# Mutations in a nanobody designed against an archaeal Mrr-like protein

The target is the restriction system protein Mrr-like N-terminal domain-containing protein from Archaea.

Target sequence, possibly a single domain: MPRDNEVKLIAKLLLERLANMDKWGGAHSELKRVAKSLPLYIRETAKGKKQINQAVKLLLNQRFLLMKPSTGEWHVSLNPSMKKEIMDFIEENDKEDYKI

Starting nanobody, numbered sequentially rather than by an antibody scheme: QVQLQESGGGLVQAGGSLRLSCAASGNTDLIITMGWYRQAPGKERELVASIILDSSTYYADSVKGRFTISRDNAKNTVYLQMNSLKPEDTAVYYCAAEEFSGSSLSFKDEEAYDYWGQGTQVTVSS

Folding the sequences together gives this model.
């Protein structure tokens, strides 16, 4: 599905942001902060916001993300048990040529 | 816009069980958190349980171990399975939903929830 590539690109960006912030296991960040790091054309449009929700769901289903309620807000971290799979996912979706 | 419709309330004896359902309709693609609040007569409305997508959950201490929230994203429906009911659980139960807007993703702040159902009465007799 063409839309699967766009969702996977967003999922890759979320994983990269968390990895760059060194957020693994117990080191978690507010989901809103991670989402705020995404490009404006994604986070400020209805289509992009729907794709962010789909990307988060994809990553949770694959067990790449851990979610925790903390301080009244939802927090997220990378699952250390899935480090190889996470890095493989990032490499598999690290393409210069984005399809629409 | 999103509309929320609760069902499953009623009268039940202490120790019994009920299952509430909340169906979301309309433009539901942006809904990320759904939850259940309740308001007993003369009391403030309080959070009972929340769920983000169909994954992580939060429960108020007063219901932990007795209530279970779950979500079927394909049907845009959230459920509250209420077991071991007590008279203190008597209240109007409200379904609530929060859109992902990029600014806040609270499970606990009542003001963060954008949509509310009309409520369904749960009465637990002693």
């Amino acid at each position: 599905m063409p839309r699967d590539n766009e969702v996977k690109l967003i999922a890759k960006l979320l994983l990269e942001r968390l990895a760059n912030m060194d957020k693994w296991g117990g080191a978690h960040s507010e989901l809103k902060r991670v989402a705020k790091s995404l490009p404006l054309y994604i986070r400020e449009t209805a289509k992009g916001k729907k794709q962010i929700n789909q990307a988060v769901k994809l990553l949770l289903n694959q067990r790449f993300l851990l979610m925790k309620p903390s301080t009244g807000e939802w927090h997220v971290s990378l699952n250390p048990s899935m480090k190889k799979e996470i890095m493989d996912f990032i490499e598999e979706n690290d393409k210069e040529d984005y399809k629409i | 816009q999103v509309q929320l419709q609760e069902s499953g309330g009623g009268l039940v004896q202490a120790g019994g069980s009920l299952r509430l359902s909340c169906a979301a309709s309309g433009n539901t693609d942006l809904i990320i958190t759904m939850g259940w609040y309740r308001q007993a007569p003369g009391k403030e409305r309080e959070l009972v349980a929340s769920i983000i997508l169909d994954s992580s959950t939060y429960y108020a201490d007063s219901v932990k171990g007795r209530f279970t929230i779950s979500r079927d994203n394909a049907k845009n429906t959230v459920y509250l399975q209420m077991n071991s009911l007590k008279p203190e659980d008597t209240a109007v139960y409200y379904c609530a939903a929060e859109e992902f807007s990029g600014s806040s993703l609270s499970f606990k702040d009542e003001e963060a929830y954008d949509y509310w159902g009309q409520g369904t009465q749960v009465t637990v007799s002693s």

All structures and binding outcomes described here are computed predictions, not measurements.

## S106Y

In the starting design, CDR3 residue S106 hydrogen-bonds to the backbone of target G72. The predicted binding of the S106Y mutant parallels that of the starting design, which is retained. Y106 hydrogen-bonds to target K32 and E73 and rests against E73. Binder I32 and L105 gain contacts with target N53 and K32, respectively, but L105 loses its backbone bond to target W74, so gains and losses may cancel.

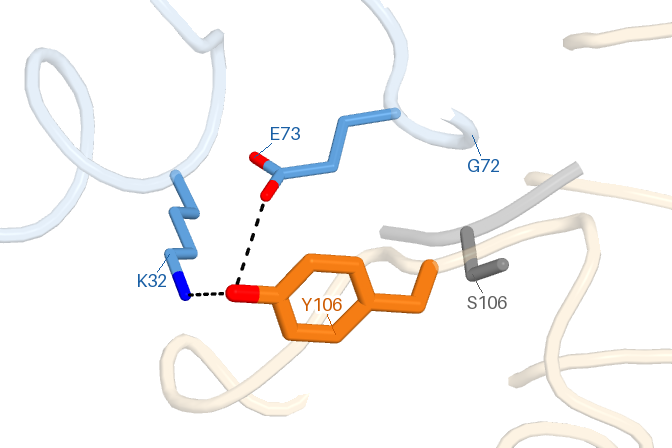
S106Y with target K32, G72 and E73, showing the old side chain in gray, the new one in orange and target residues in blue. The close-ups each come from a single predicted structure, whose polar contacts are dashed; a bond that most other predictions lack is treated as absent in the text.

## L30T

L30T places a smaller, polar residue in CDR1, where leucine lies against target K49 and K50. Predicted binding shows no clear shift, and the mutation is not kept. T30 loses the K49 contact, retains K50 and bonds through its backbone to target N53, which may offset the reduced packing.

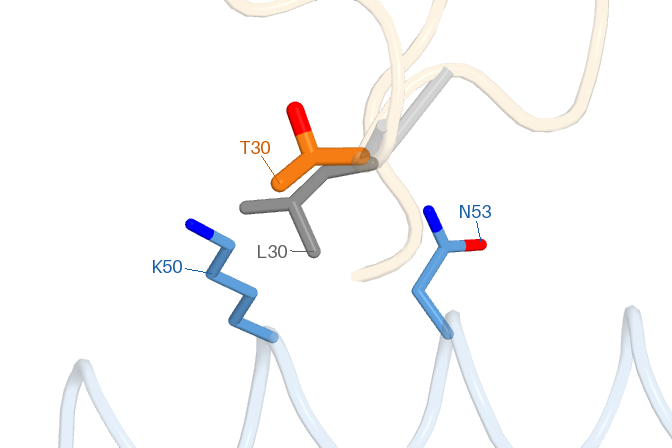
L30T with target K50 and N53, the old binder superimposed on the new pose.

## I52L/S106R

CDR2 residue I52 sits against target M67 and W74, while binder S106 bonds to the backbone of target G72. When I52L/S106R is introduced, the complex is predicted to be weaker, and the starting design stands. L52 keeps both partners, and R106 trades the G72 bond for contact with target E73. Binder T33 loses its hold on W74, and binder S56 its bond to the M67 backbone. Altered branching at position 52 may disturb this cluster, although either mutation could be responsible.

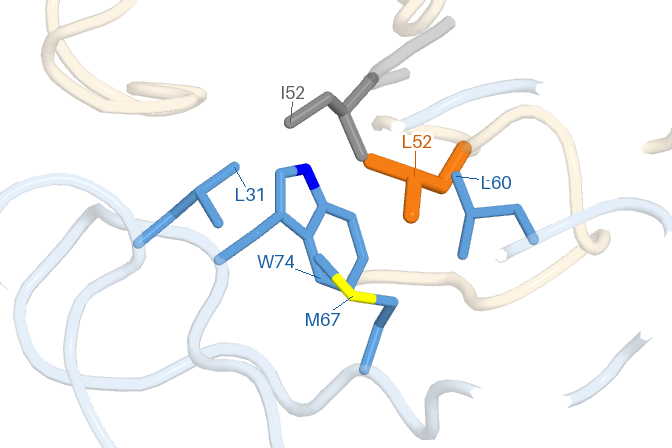
I52L with target L31, L60, M67 and W74.

## K108T

K108T removes a positive charge from a CDR3 position that contacts target G72. The mutant matches the starting design in modelled binding and is not carried forward. T108 still meets G72, suggesting that this contact does not need lysine. Binder I32 and D54 gain contacts with target V56 and M67, respectively, while binder T33 parts from target W74 and binder S56 stops packing against M67.

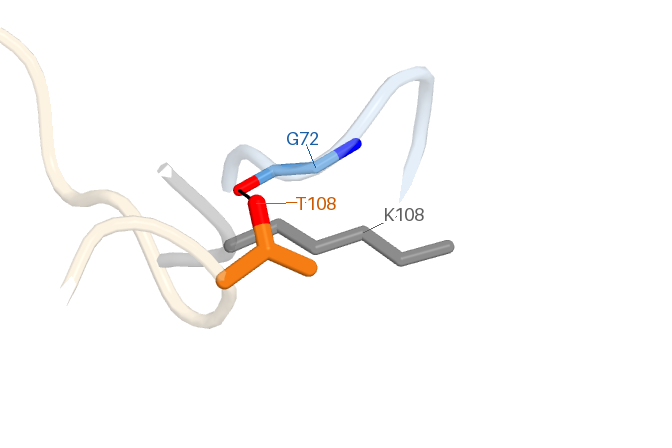
K108T with target G72.

## L105H/K108L

L105H/K108L alters two CDR3 residues: L105, which touches target L31 and pairs backbones with target W74, and K108, which touches target G72. Predicted binding moves upward, and this mutant becomes the best design so far.

H105 gives up the leucine's contacts for a backbone hydrogen bond to target K32, while L108 stays against G72. K32 also gains a salt bridge with binder E98 and a bond to the backbone of binder S103, and binder S50 now meets W74. This polar network around the lysine plausibly explains the gain, but neither mutation can be credited alone.

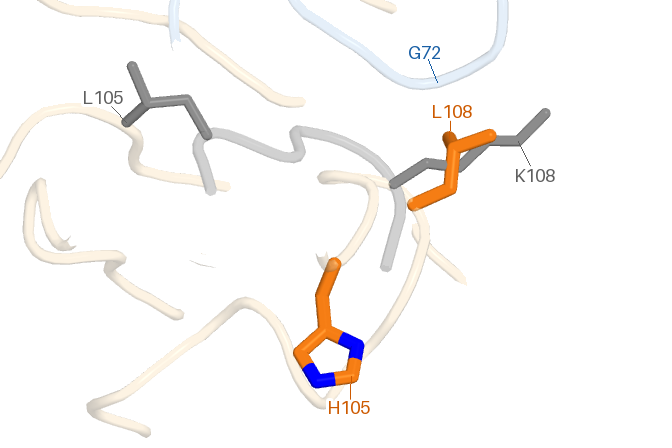
L105H/K108L with target G72, the old binder superimposed on the new pose.

## H105I

H105I replaces the histidine whose backbone bonds to target K32. The mutant is predicted to underperform the best design so far, so H105 stays. I105 preserves the bond, but binder S50 loses contact with target W74. The side chain may therefore act indirectly, with a β-branched residue supporting the loop's shape less well.

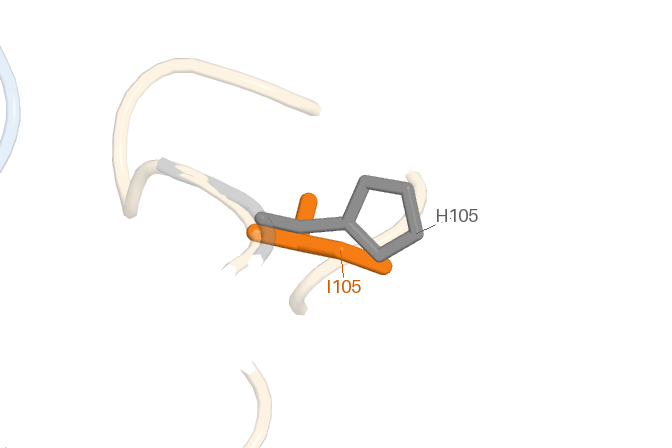
H105I, with no target residue near enough to be drawn.

## E99D

E99D shortens an acidic CDR3 side chain that only grazes target K49. Computed binding stays about level, and E99 is retained. D99 has no consistent target partner, while neighboring F100 picks up contact with K49. The glutamate's marginal contact probably contributes little.

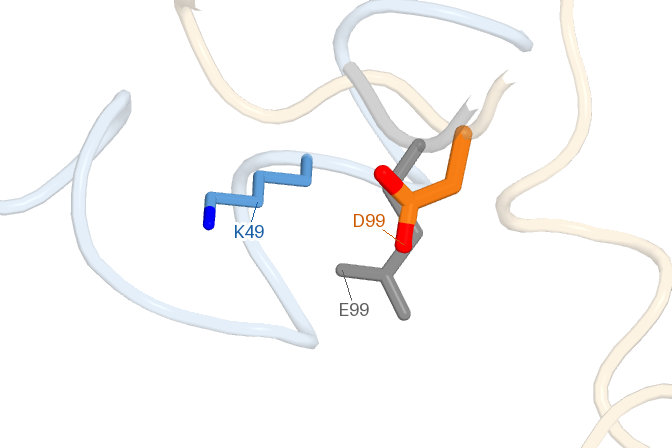
E99D with target K49.

## I52F/S106V

Binder I52 contacts target M67 and W74, and binder S106 both touches target G72 and bonds to its backbone. With I52F/S106V, the predicted complex is far weaker, and both mutations are dropped. The nanobody cannot be placed reliably on the target, so its new contacts are unknown. Phenylalanine may crowd the M67/W74 surface, and valine lacks the hydroxyl for the G72 bond, but the two effects are not separated.

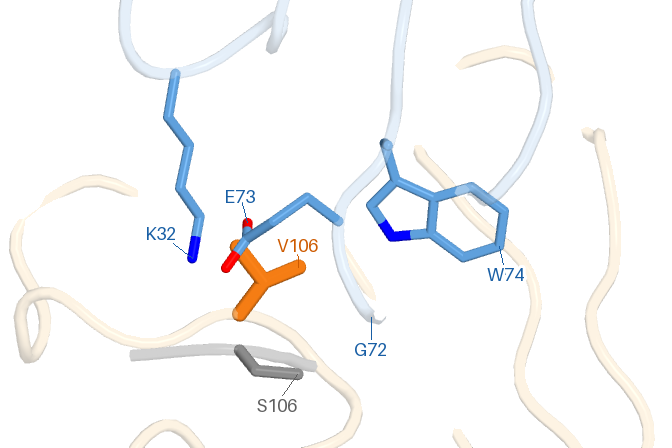
S106V with target K32, G72, E73 and W74, the mutant superimposed on the earlier design's pose.

## I52K

I52K puts a charged side chain in place of the isoleucine lying against target M67 and W74. The mutant's predicted binding falls far below that of the best design so far, and I52 is kept. No dependable binding arrangement emerges. Burying a charge against these largely nonpolar residues is probably costly, and together with the leucine and phenylalanine double mutants, this suggests that both hydrophobicity and shape matter here.

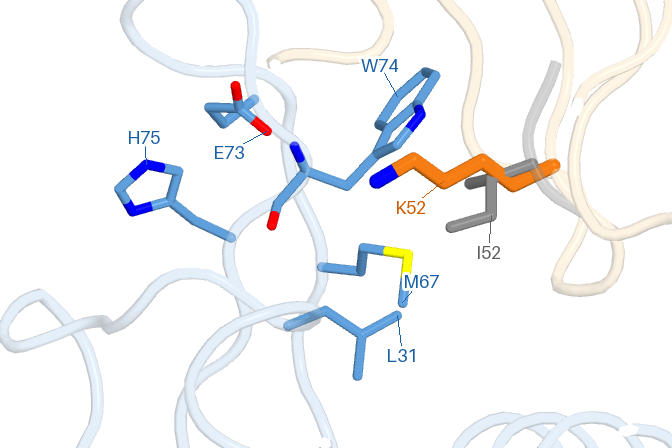
I52K with target L31, M67, E73, W74 and H75, the mutant superimposed on the earlier design's pose.

## S55A

S55A removes the hydroxyl from a CDR2 residue in glancing contact with target L60. Predicted binding moves neither up nor down appreciably, and S55 remains. A55 settles against L60, a chemically compatible contact that is probably too small to matter.

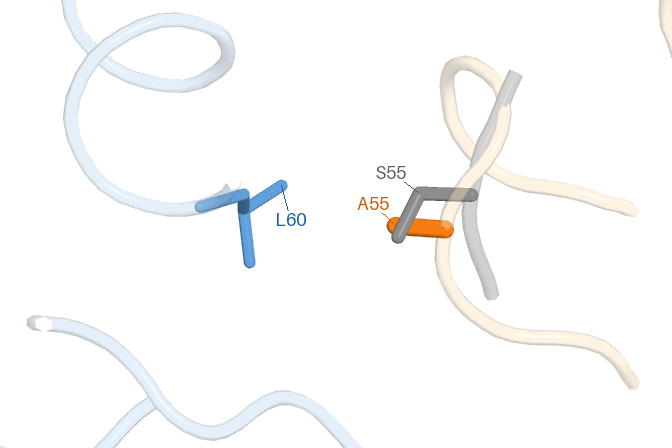
S55A with target L60.

## S101L

CDR3 residue S101 only brushes target K49. When S101L is introduced, the modelled complex is tighter, and the mutation joins L105H/K108L in the best design so far. L101 lies across K32, A35 and K36 on a target helix. Although lysines end in a charge, their hydrocarbon stems can form a nonpolar patch with a nearby alanine. Leucine likely helps by covering this patch, which serine leaves unused.

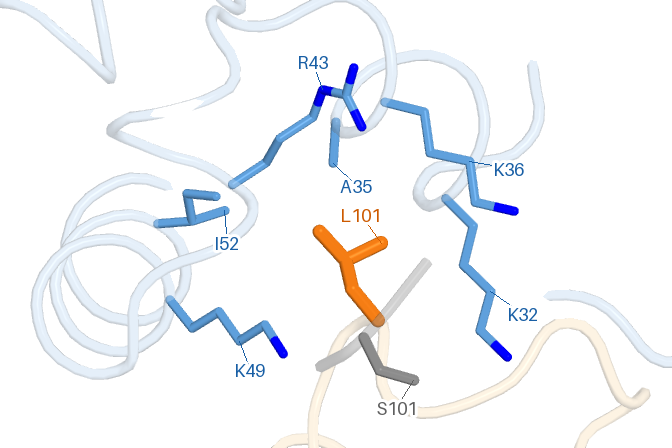
S101L with target K32, A35, K36, R43, K49 and I52.

## I32L/S50Q

I32L/S50Q changes CDR1 residue I32, which contacts target N53, and CDR2 residue S50, which contacts target W74. The mutant is predicted to underperform the best design so far by a wide margin and is set aside. Its placement is too uncertain to assign contacts. Glutamine may be too large for the space beside W74, or leucine may fit poorly against N53; the pair does not distinguish these possibilities.

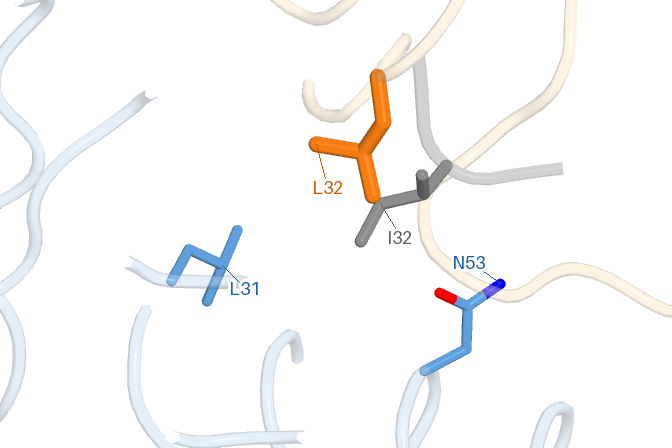
I32L with target L31 and N53.

## F107H

F107H replaces a CDR3 phenylalanine that spans target P69, G72, E73 and W74 and pairs backbones with G72. Predicted binding drops sharply, so F107 stays. H107 hydrogen-bonds to G72 and E73 and still lies against E73 and W74, but no longer packs with P69 or G72. Binder Y58 also loses P69, binder L53 loses target V56, and binder L101 exchanges target K32 for K49. The larger, nonpolar phenyl ring appears to seat the wider interface in a way that histidine's hydrogen bonds cannot.

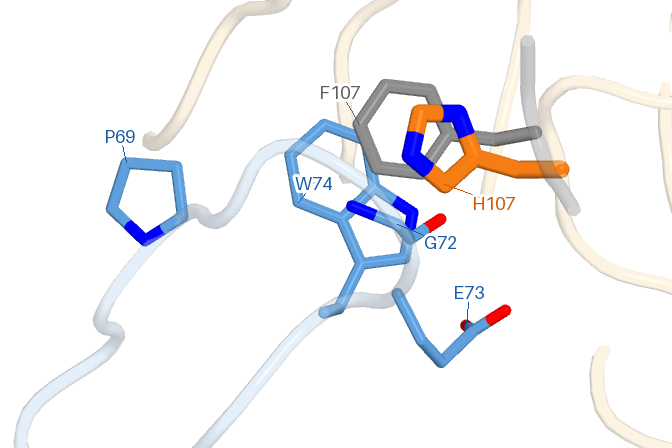
F107H with target P69, G72, E73 and W74.

## D29E

CDR1 residue D29 rests against target K50 and bonds through its backbone to target N53. With D29E, the predicted strength of the complex is essentially unchanged, and D29 is retained. E29 makes the same contacts and carries the same charge, so the extra length seems easily accommodated.

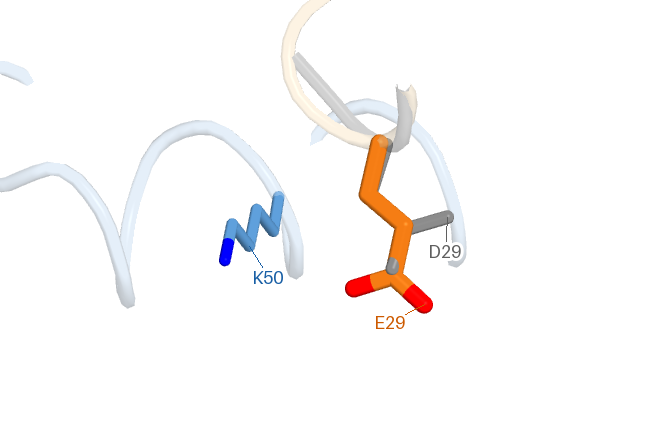
D29E with target K50.

## L30S/S55D

Binder L30 now contacts target A46 and K50 and bonds through its backbone to target N53, while binder S55 skims target L60. The L30S/S55D mutant trails the best design so far in predicted binding and is not kept. S30 makes only faint contact with N53, as does D55 with target L60 and M67, and binder Y58 loses target P69. Lost leucine packing or a charge beside nonpolar residues could each contribute, although the earlier tolerance of T30 cautions against blaming smaller size alone.

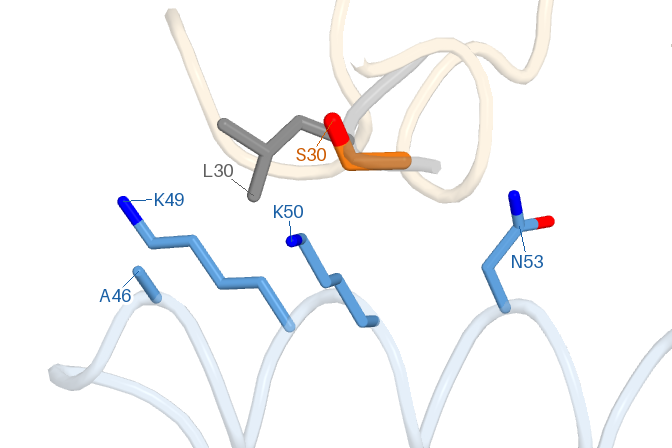
L30S with target A46, K49, K50 and N53.

## L30Y/I51V

L30Y/I51V enlarges the CDR1 residue that meets target A46, K50 and N53, and trims a CDR2 residue that scarcely reaches target W74. The direction of predicted binding is downward, and neither mutation is adopted. Y30 keeps only the K50 contact, while V51 remains marginal to W74. Tyrosine may be too bulky to sit closely against the helix, though an effect of V51 within the nanobody cannot be excluded.

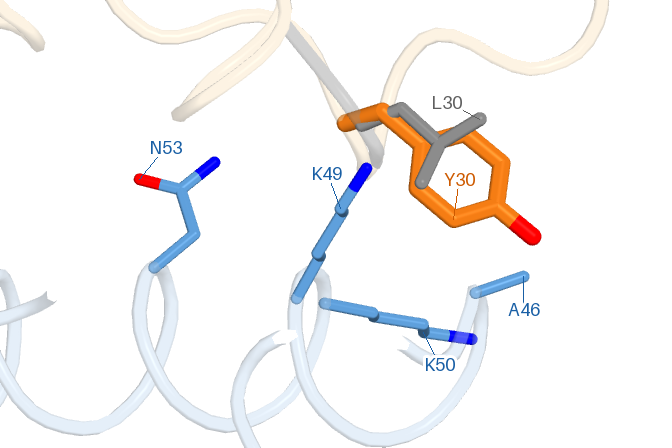
L30Y with target A46, K49, K50 and N53.

## I32G

Binder I32 leans on target N53. When I32G removes its side chain, the complex is predicted to be weaker, and I32 is kept. G32 makes no persistent target contact, and binder L30 loses its backbone bond to N53. In CDR3, F100 trades target A35 for N53, and L101 trades target K36 for target I52. Isoleucine probably both supplies packing and helps position the surrounding loops.

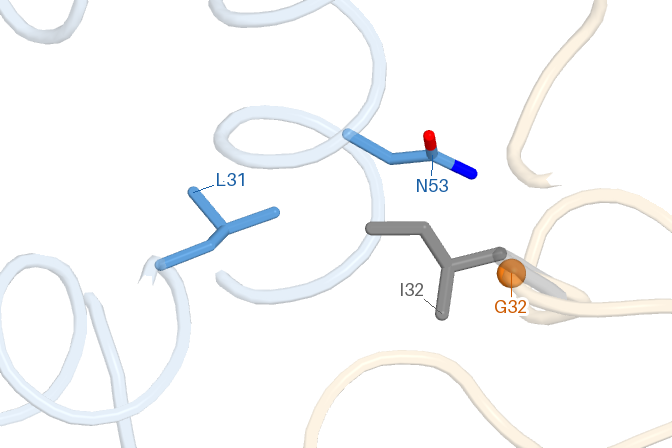
I32G with target L31 and N53.

## E98N

E98N replaces the CDR3 glutamate that forms a salt bridge with target K32. The mutant's computed binding falls short of the best design so far, so E98 stays. Shorter and uncharged, N98 finds no lasting partner on the target. Binder T33 and F100 also lose packing against target W74 and L31, respectively. The salt bridge likely contributes directly and steadies nearby contacts.

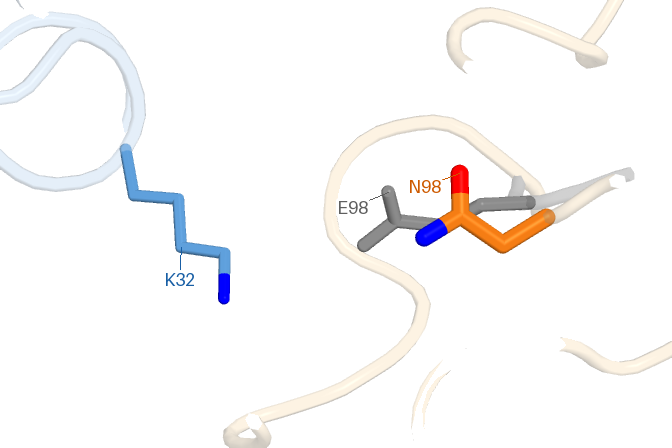
E98N with target K32.

## Final design: S101L/L105H/K108L

The best design overall carries S101L/L105H/K108L, all in CDR3. It is predicted to bind far better than the starting nanobody, and its interface is modelled with moderate confidence.

Final sequence: QVQLQESGGGLVQAGGSLRLSCAASGNTDLIITMGWYRQAPGKERELVASIILDSSTYYADSVKGRFTISRDNAKNTVYLQMNSLKPEDTAVYYCAAEEFLGSSHSFLDEEAYDYWGQGTQVTVSS

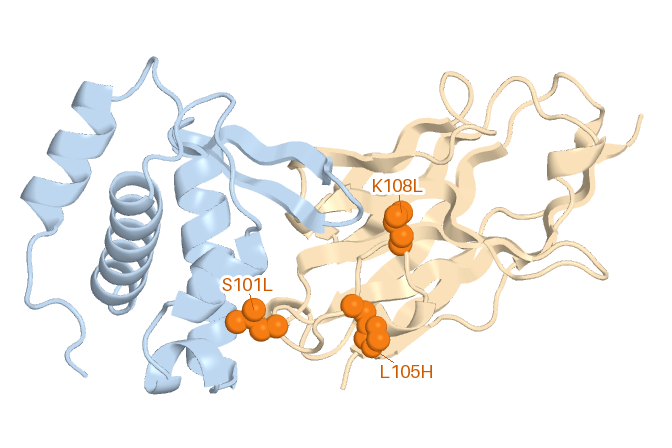
The whole final complex, with the target in pale blue, the binder in pale orange and the S101L/L105H/K108L side chains as orange spheres.

## What the predictions favor

The predictions favor closely fitting nonpolar side chains on the target's strands and loop from M67 to W74. Binder position 52 is best served by isoleucine against target M67 and W74, and position 107 by phenylalanine reaching from target P69 to W74. Small polar binder residues T33, S50 and S56 surround that tryptophan, and binder Y58 covers P69.

On the target's helices, the favored binder offers target K32 an acidic residue at 98 and backbone hydrogen bonds from 103 and 105, with histidine preferred to isoleucine at 105. Leucine at 101 covers target K32, A35 and K36, alongside binder F100. In CDR1, isoleucine at 32 and a medium-sized residue at 30 suit the surface around target K50 and N53.

The clearest changes to avoid are lysine at 52 and histidine at 107, followed by glycine at 32, asparagine at 98 and isoleucine at 105. The pairs I52F/S106V and I32L/S50Q are strongly disfavored, and I52L/S106R, L30S/S55D and L30Y/I51V less so, without either member being singled out. D29E, L30T, S55A, E99D, S106Y and K108T are each tolerated where tested, but bring no predicted gain.